# Reviewing a minibinder against a Terrabacteria group lectin

The target is a lectin from the Terrabacteria group, possibly a single domain of it.

Target sequence: MVKMEVSFQGRGRLLGQEITDTGTYWQTIRPGGILYGEGHVLFMTSAGDIVDWVGGGIGRPIGPGYKASYGVWGSAQTSSEKLARLGQVADVLEYEVEEDGSYRWTMWEWIGGGMSAEEAASAR

Starting binder sequence: MTKSEAKAVALDMYRVFKSKGVDVEHFEDDDGNIIVEIYPPKDDPDGEDSYKEYRILYDPDDEDDN

Here is the predicted structure of the unmutated complex.
Amino acid sequence: MVKMEVSFQGRGRLLGQEITDTGTYWQTIRPGGILYGEGHVLFMTSAGDIVDWVGGGIGRPIGPGYKASYGVWGSAQTSSEKLARLGQVADVLEYEVEEDGSYRWTMWEWIGGGMSAEEAASAR
Amino acid sequence: MTKSEAKAVALDMYRVFKSKGVDVEHFEDDDGNIIVEIYPPKDDPDGEDSYKEYRILYDPDDEDDN
């Protein structure tokens, strides 16, 4: 079974602030070429706030080479009082890897601990 | 996997990236890790300080006999 550790550093935005993302994850190749991995990312804002993120994802090859699309889940924690809300929600992300190995990601907060307040009201 | 198998995976990965015009290197470091590194294009202003590194894992106790 092929297993690798992937380390990366890049730039992005978090709640409108410029950040760096520094991370490491491991991944394996499952039957059908499906990628599964888990990892840890450190987000650092220009104001000096630190957000510690952990999560996992499943990727699908979608083109030539190592081009792949991942669905990702995770959660953050931070001692920053200004960013404390980030530790109170789950995250879902889309993570895309291009033929040249470059990547991009988008993160959304999943409010309500896996259920929206609307969804909880409708669960009978 | 064996170390030899990990080197073959790294070489294949290097060749794939190289064929796409990616700035890529592969090597074994002083600790015996099998590494593939890719770098952003030199003219990418958002790519400064960015990098990506793959370490192909192997079992050092595993023998290279199939």

Every structure and binding effect described here is predicted by computation rather than measured.

## The third strand and the first helix

The first candidate applies p.Lys20Ala/p.Ile56Ala/p.Leu57Val to the starting binder, which serves as the template, the best design so far. Its predicted binding is far worse. In the template, binder Ile56 and Leu57 rest against target Met4, and Leu57 pairs its backbone with target Lys3. Shorter side chains may weaken this end of the interface, but there is no reliable pose to confirm it.

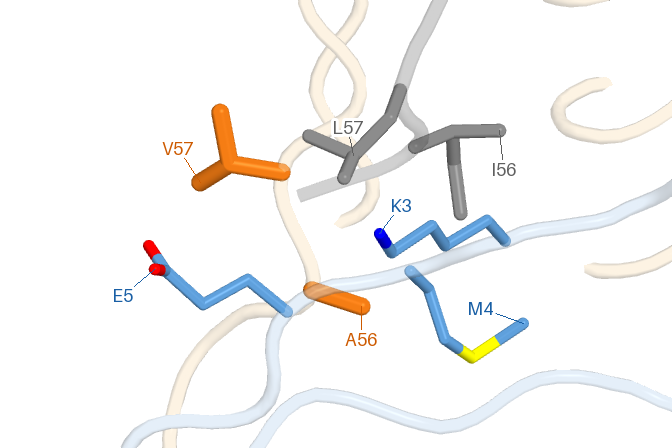
The p.Ile56Ala/p.Leu57Val substitutions are laid onto the template's pose, with old side chains gray, new ones orange, and target Lys3, Met4 and Glu5 blue. Each close-up shows one of several predicted models, with close polar atoms joined by dashes; some don't hold up in repeat predictions, and the text doesn't count them.

After p.Met13Phe, modelled binding deteriorates. Binder Met13 lies against target Tyr66, and phenylalanine keeps that contact while adding target Met4. The contacts do not explain the loss, though a rigid ring may fit less comfortably than flexible methionine.

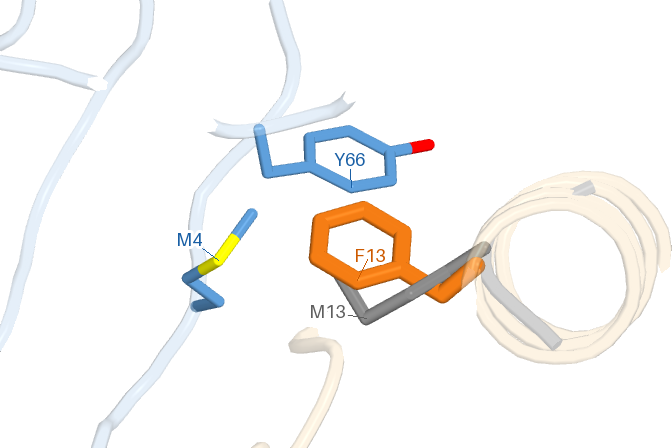
The p.Met13Phe substitution appears beside target Met4 and Tyr66.

The p.Asp49Gly/p.Tyr54Phe pair spares predicted affinity, and a tie leaves the template unchanged. Binder position 49 loses its hydrogen bond to target Gln9, while the ring at 54 keeps target Val6 but leaves Met4. Binder Lys52 shifts from target Val6 toward Gly101 and Tyr103, perhaps compensating.

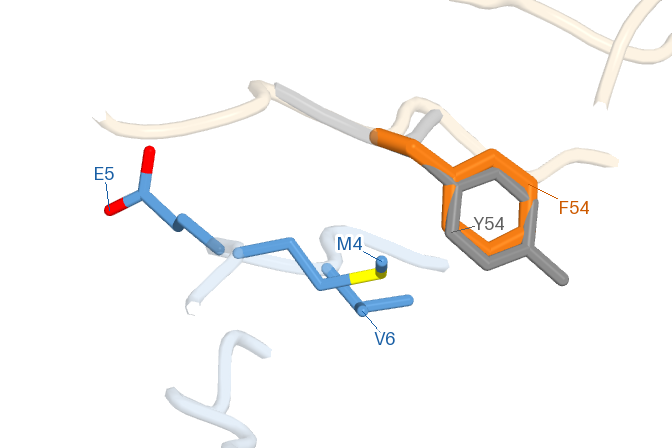
The p.Tyr54Phe substitution is shown with target Met4, Glu5 and Val6.

Applied to the template, p.Tyr54Gln/p.Arg55His strongly disfavors computed binding. Binder Tyr54 normally covers target Met4 and Val6, and binder Arg55 forms a salt bridge with target Glu5. No dependable complex emerges, plausibly because glutamine offers less nonpolar surface and histidine is short and mostly uncharged.

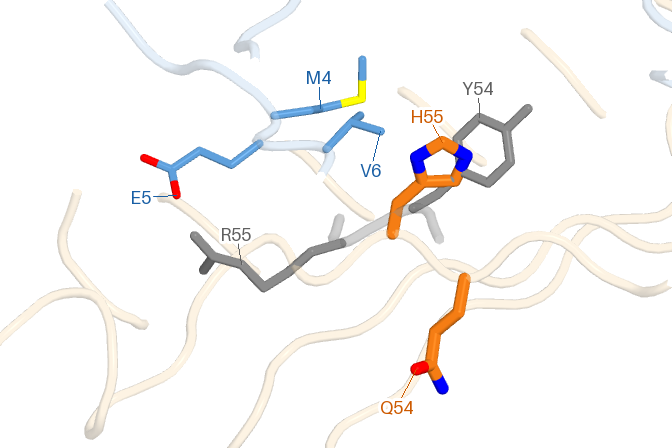
The p.Tyr54Gln/p.Arg55His substitutions appear with target Met4, Glu5 and Val6.

The binder with p.Glu48Arg/p.Glu53Asn is predicted to match the template. Binder Glu48 only grazes target Arg11, and arginine finds no lasting partner. Binder position 53 pairs with target Ser7 through the backbone, which asparagine does equally well.

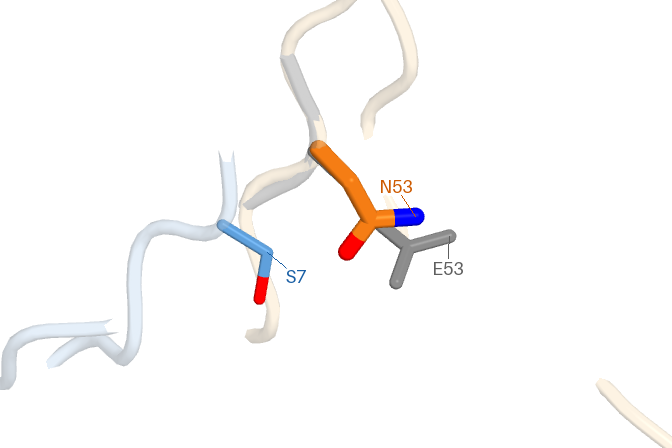
The p.Glu53Asn substitution is drawn with target Ser7.

Against the template, p.Val16Phe/p.Glu53Thr gives equivalent predicted binding. Binder Phe16 extends valine's contact with target Tyr66 to Pro64 and Gly65, and binder Thr53 preserves the pairing with target Ser7. Wider coverage of this target loop brings no evident net benefit.

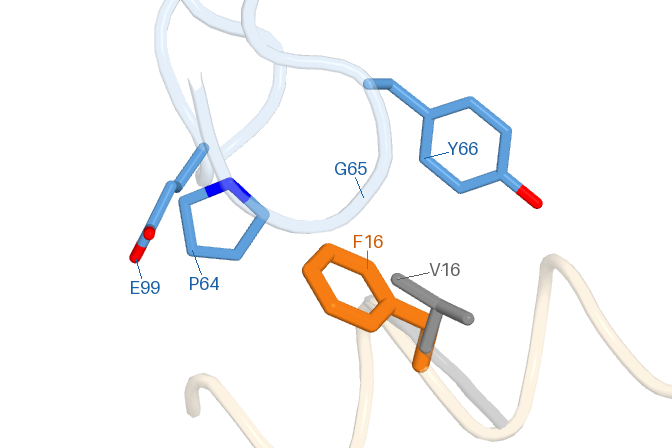
The p.Val16Phe substitution appears with target Pro64, Gly65, Tyr66 and Glu99.

Modelled binding declines after p.Met13Trp/p.Glu53Ser/p.Arg55Asn. Backbone pairing survives, but binder Asn55 cannot keep the salt bridge to target Glu5. Binder Trp13 reaches target Met4 as binder Tyr54 loses it. Either the missing charge or the added bulk could be responsible.

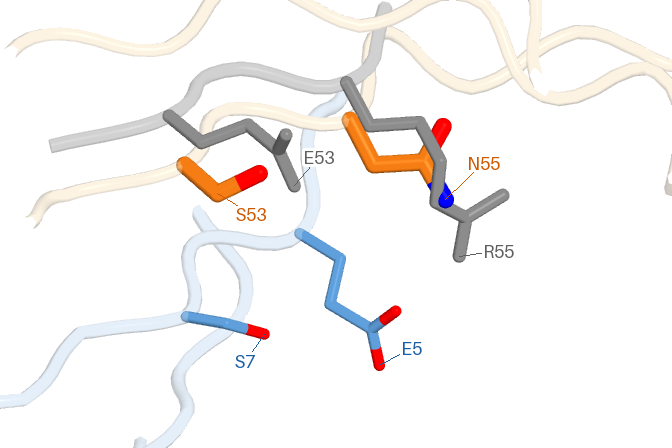
The p.Glu53Ser/p.Arg55Asn substitutions are shown with target Glu5 and Ser7.

The p.Tyr51Phe/p.Lys52Tyr pair compromises predicted affinity. Binder Phe51 lies along target Ser7, Phe8 and Gln9 but loses the backbone pairing with Gln9. Binder Tyr52 touches target Val6 and Phe8 without lysine's hydrogen bond to target Tyr95. The added packing apparently fails to repay the lost polar contacts.

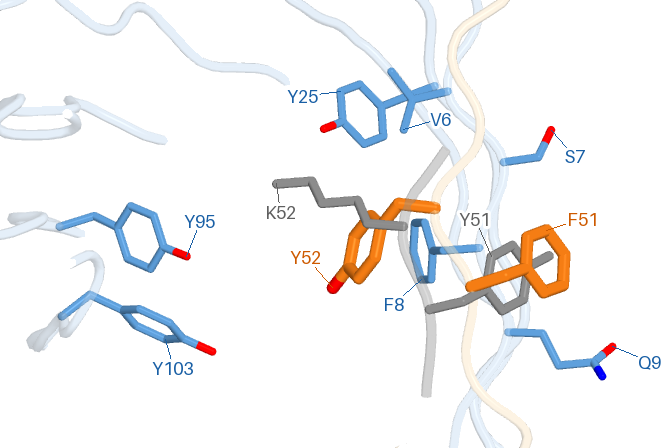
The p.Tyr51Phe/p.Lys52Tyr substitutions appear with target Val6 through Gln9, Tyr25, Tyr95 and Tyr103.

On the template, p.Val9Ile/p.Lys52Tyr/p.Glu53Asn heavily disfavors predicted binding. Binder Val9 ordinarily touches target Val2, and binder Lys52 bonds to target Tyr95, but this candidate cannot be placed reliably. Since Asn53 is tolerated in an earlier candidate, suspicion falls on the other substitutions or the combination.

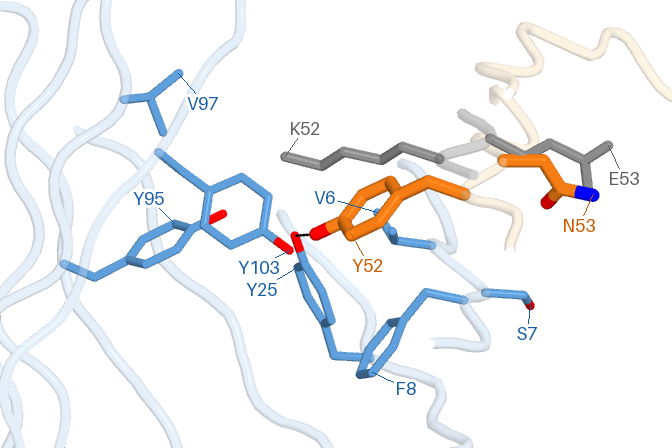
The p.Lys52Tyr/p.Glu53Asn substitutions are drawn with target residues including Val6, Ser7 and Tyr95.

The binder with p.Lys52Asp/p.Glu53Asn/p.Tyr54Glu falls far short of the template in modelled binding. Its pose is again uncertain. Acidic groups replace the lysine and tyrosine that cover target Val6, and burying them against a nonpolar residue is probably costly.

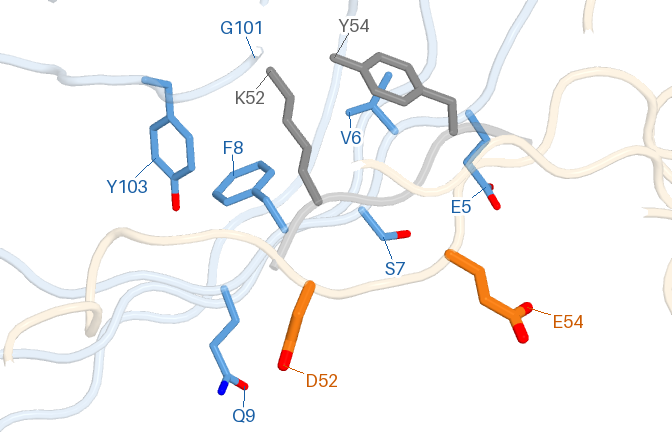
The p.Lys52Asp/p.Tyr54Glu substitutions are laid onto the template's pose beside target Glu5 through Gln9, Gly101 and Tyr103.

Compared with the template, p.Met13Val/p.Glu48Tyr is predicted to bind worse. Binder Val13 still meets target Tyr66, and binder Tyr48 skims target Arg11 as glutamate does, so the contacts offer no explanation. Every candidate replacing Met13 has lost ground, suggesting that methionine suits the site.

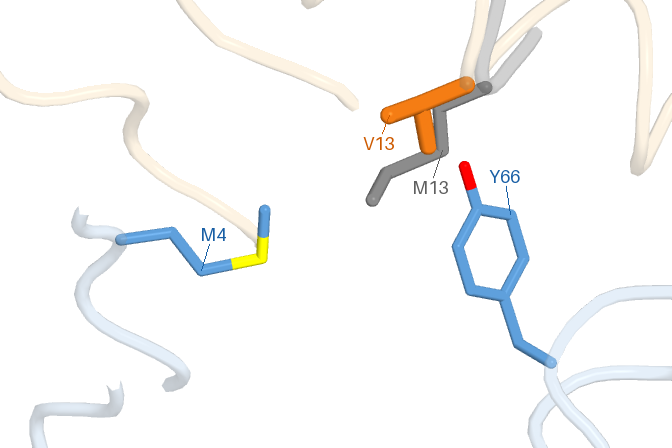
The p.Met13Val substitution is shown with target Met4 and Tyr66.

## The third strand and its flanking loops

After p.Asp49Gln/p.Tyr51Trp, predicted binding improves, and this candidate becomes the template. Binder Trp51 lies across target Ser7 and Phe8 while keeping the backbone pairing with Gln9 that the phenylalanine candidate loses. Binder position 49 exchanges its bond to target Gln9 for contact with Ser102.

Elsewhere, binder Asp46 and Lys52 gain hydrogen bonds to target Arg11 and Gly101 respectively, while binder Val9 leaves target Val2. A broad ring over an intact strand pairing may explain the gain, although neither substitution is tested alone.

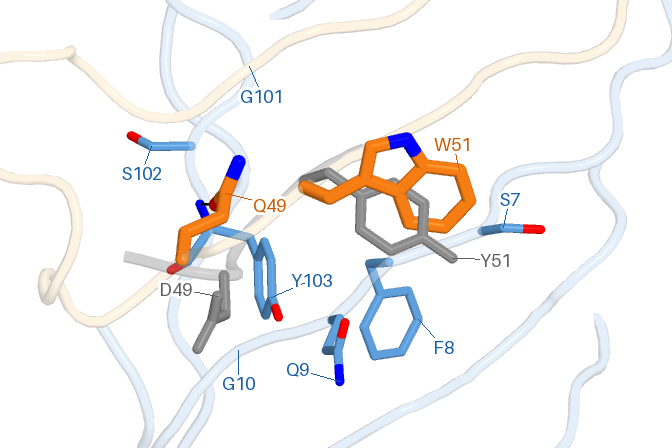
The p.Asp49Gln/p.Tyr51Trp substitutions appear with target residues including Ser7, Phe8, Gln9 and Ser102.

The p.Glu53Asp/p.Arg55Gln pair severely compromises expected affinity. No trustworthy pose remains. Glutamine lacks the charge for binder Arg55's salt bridge to target Glu5, and aspartate, a poor strand former, may unsettle the pairing with target Ser7.

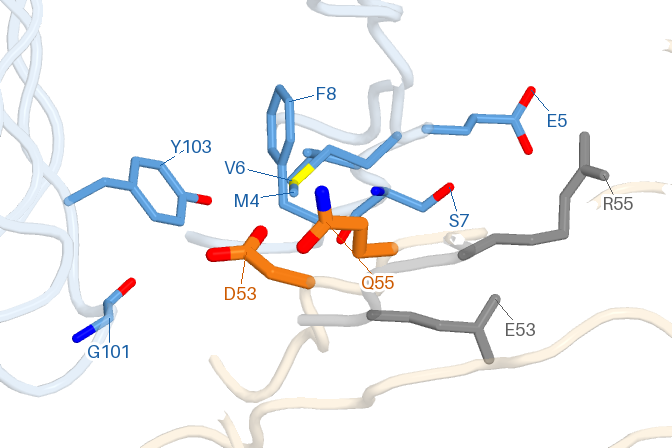
The p.Glu53Asp/p.Arg55Gln substitutions are laid onto the template's pose beside target Met4 through Phe8.

Applied to the template, p.Ser50Trp is neutral for predicted binding. Binder Ser50 brushes target Gln9 and Gly10, whereas tryptophan settles against target Ser102. Binder Val9 and Ile38 regain packing, but hydrogen bonds to target Tyr66 and Arg11 and contact with target Glu99 disappear, so gains and losses may cancel. Serine stays.

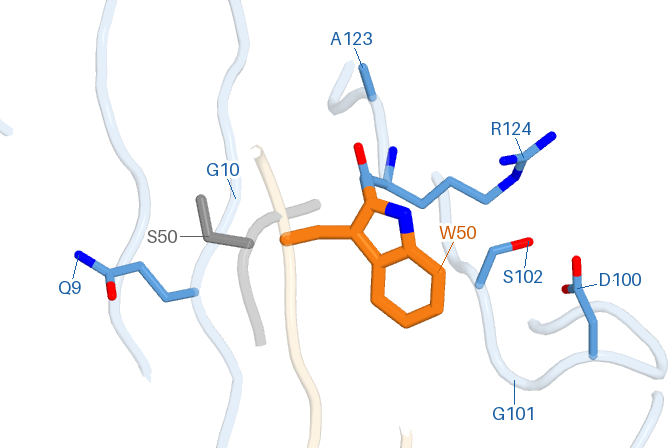
The p.Ser50Trp substitution is drawn with target residues including Gln9, Gly10, Gly101 and Ser102.

The binder with p.Ile38Asn/p.Leu57Glu matches the template in computed binding and is not retained. Binder position 38 stays at the fringe of target Asp100 and Gly101. Binder Glu57 keeps the backbone pairing with target Lys3 but gives up Met4. Leucine therefore seems dispensable, though new contacts, such as binder Trp51's with target Gln9, may mask a cost.

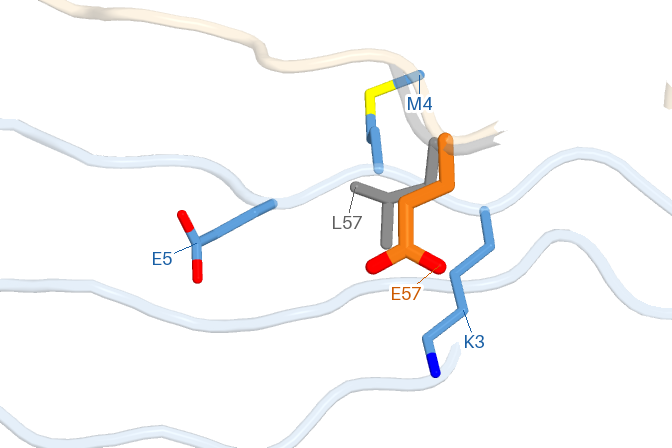
The p.Leu57Glu substitution appears with target Lys3, Met4 and Glu5.

Relative to the template, p.Met1Phe/p.Val22Leu/p.Gln49Met gives far worse predicted binding. Binder Phe1 touches target Met1 as well as Val2, and binder Leu22 stays on target Asp100. Binder Met49 loses glutamine's contact with target Ser102, and binder Lys52 loses its bond to target Gly101. These modest changes do not readily account for so large a drop.

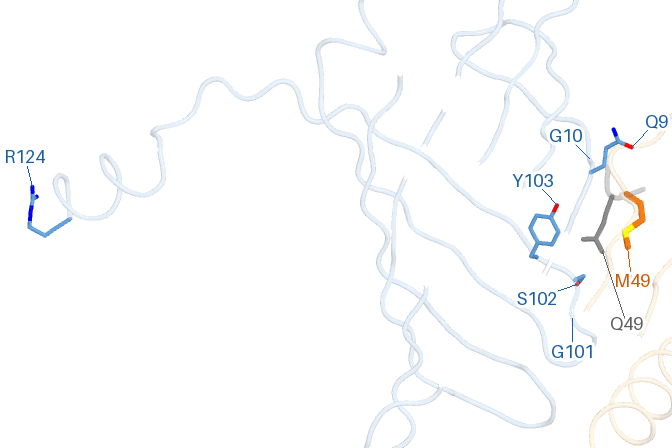
The p.Gln49Met substitution is shown with target residues including Gln9, Gly101, Ser102 and Tyr103.

## The surface around target Gly101

The p.Lys52Arg substitution boosts predicted affinity and joins the template. Binder Lys52 touches target Val6 and bonds to the backbone of target Gly101. Arginine rests against target Val6, Val97 and Gly101 and hydrogen-bonds to target Tyr25 and Tyr95. As the only substitution, it earns the credit. Its longer reach and flat guanidinium group probably let it cover nonpolar surface while donating hydrogen bonds to the tyrosines.

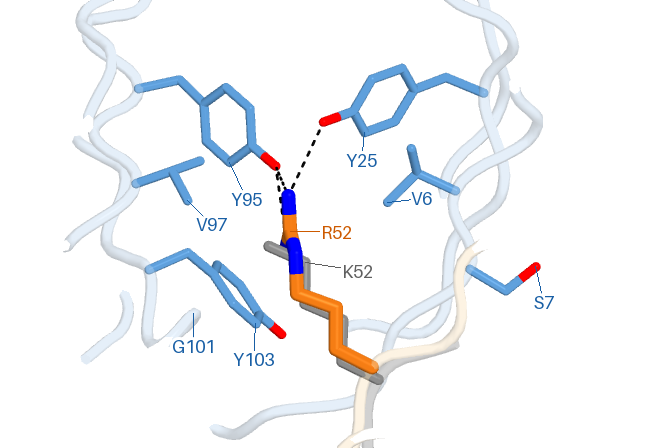
The p.Lys52Arg substitution appears with target residues including Val6, Tyr25, Tyr95, Val97 and Gly101.

Added to that template, p.Val22Ala/p.Ile38Leu/p.Ser50Trp favors modelled binding and is carried forward. Binder Ala22 still touches target Asp100, and binder Leu38 remains peripheral. The clearest change is at binder position 50, where serine's contact with target Gln9 gives way to tryptophan lying over target Gly101 and Ser102. Tryptophan alone is neutral on the earlier template, so any benefit from it may depend on Arg52 or the accompanying substitutions.

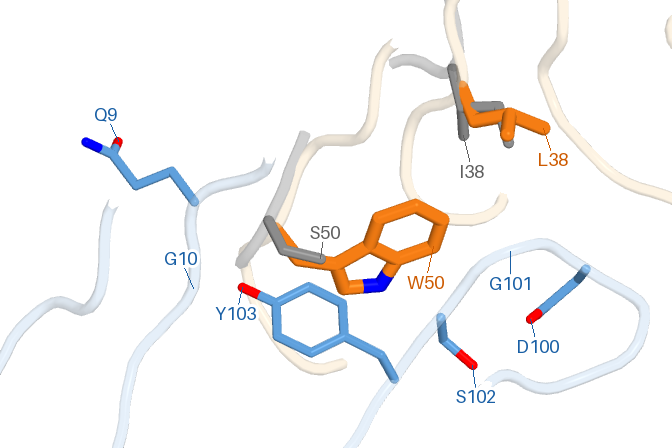
The p.Ile38Leu/p.Ser50Trp substitutions are drawn with target residues including Gln9, Asp100, Gly101 and Ser102.

## The whole interface

This last candidate is the best overall, with a confidently modelled interface and far better predicted binding than the start. It carries p.Val22Ala/p.Ile38Leu/p.Asp49Gln/p.Ser50Trp/p.Tyr51Trp/p.Lys52Arg.

Final binder sequence: MTKSEAKAVALDMYRVFKSKGADVEHFEDDDGNIIVELYPPKDDPDGEQWWREYRILYDPDDEDDN

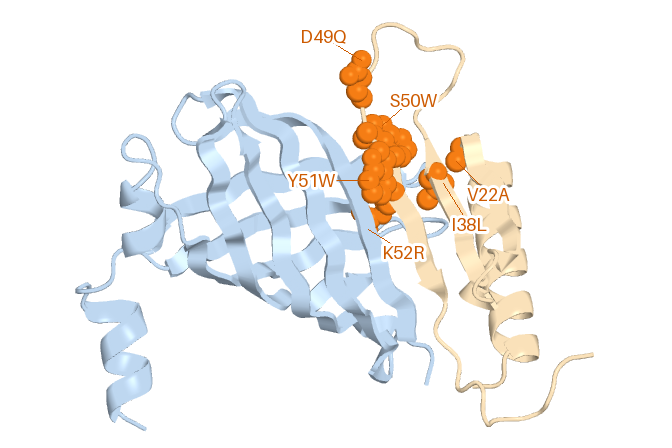
The final complex shows the target in pale blue and the binder in pale orange, with side chains that differ from the start as orange spheres.

The predictions favor a binder that pairs with the target's first strand, joining the backbone of binder positions 51, 53, 55 and 57 to target Gln9, Ser7, Glu5 and Lys3. Along the binder strand, the best-supported choice is arginine at 52, reaching target Tyr25 and Tyr95. Evidence from combined substitutions also supports tryptophan at 51, an aromatic ring at 54 over target Val6, and arginine at 55 opposite target Glu5. Isoleucine at 56 is worth keeping against target Met4, while binder position 53 accepts asparagine or threonine and 57 accepts glutamate.

Beside the strand, the favored design holds target Tyr66 with the nonpolar side chains of binder Met13, Val16 and Phe17. In the binder's loop, polar Gln49 now bonds to target Arg11, and the broad ring of Trp50 covers target Gly101 and Ser102.

The predictions discourage replacing binder Met13, placing tyrosine or aspartate at 52, exchanging the ring at 54 for glutamine or glutamate, and removing the positive charge at 55, although most of these warnings come from combined substitutions. They favor added bulk only where the strand pairing and its polar partners are preserved, and even there extra contact does not guarantee a gain.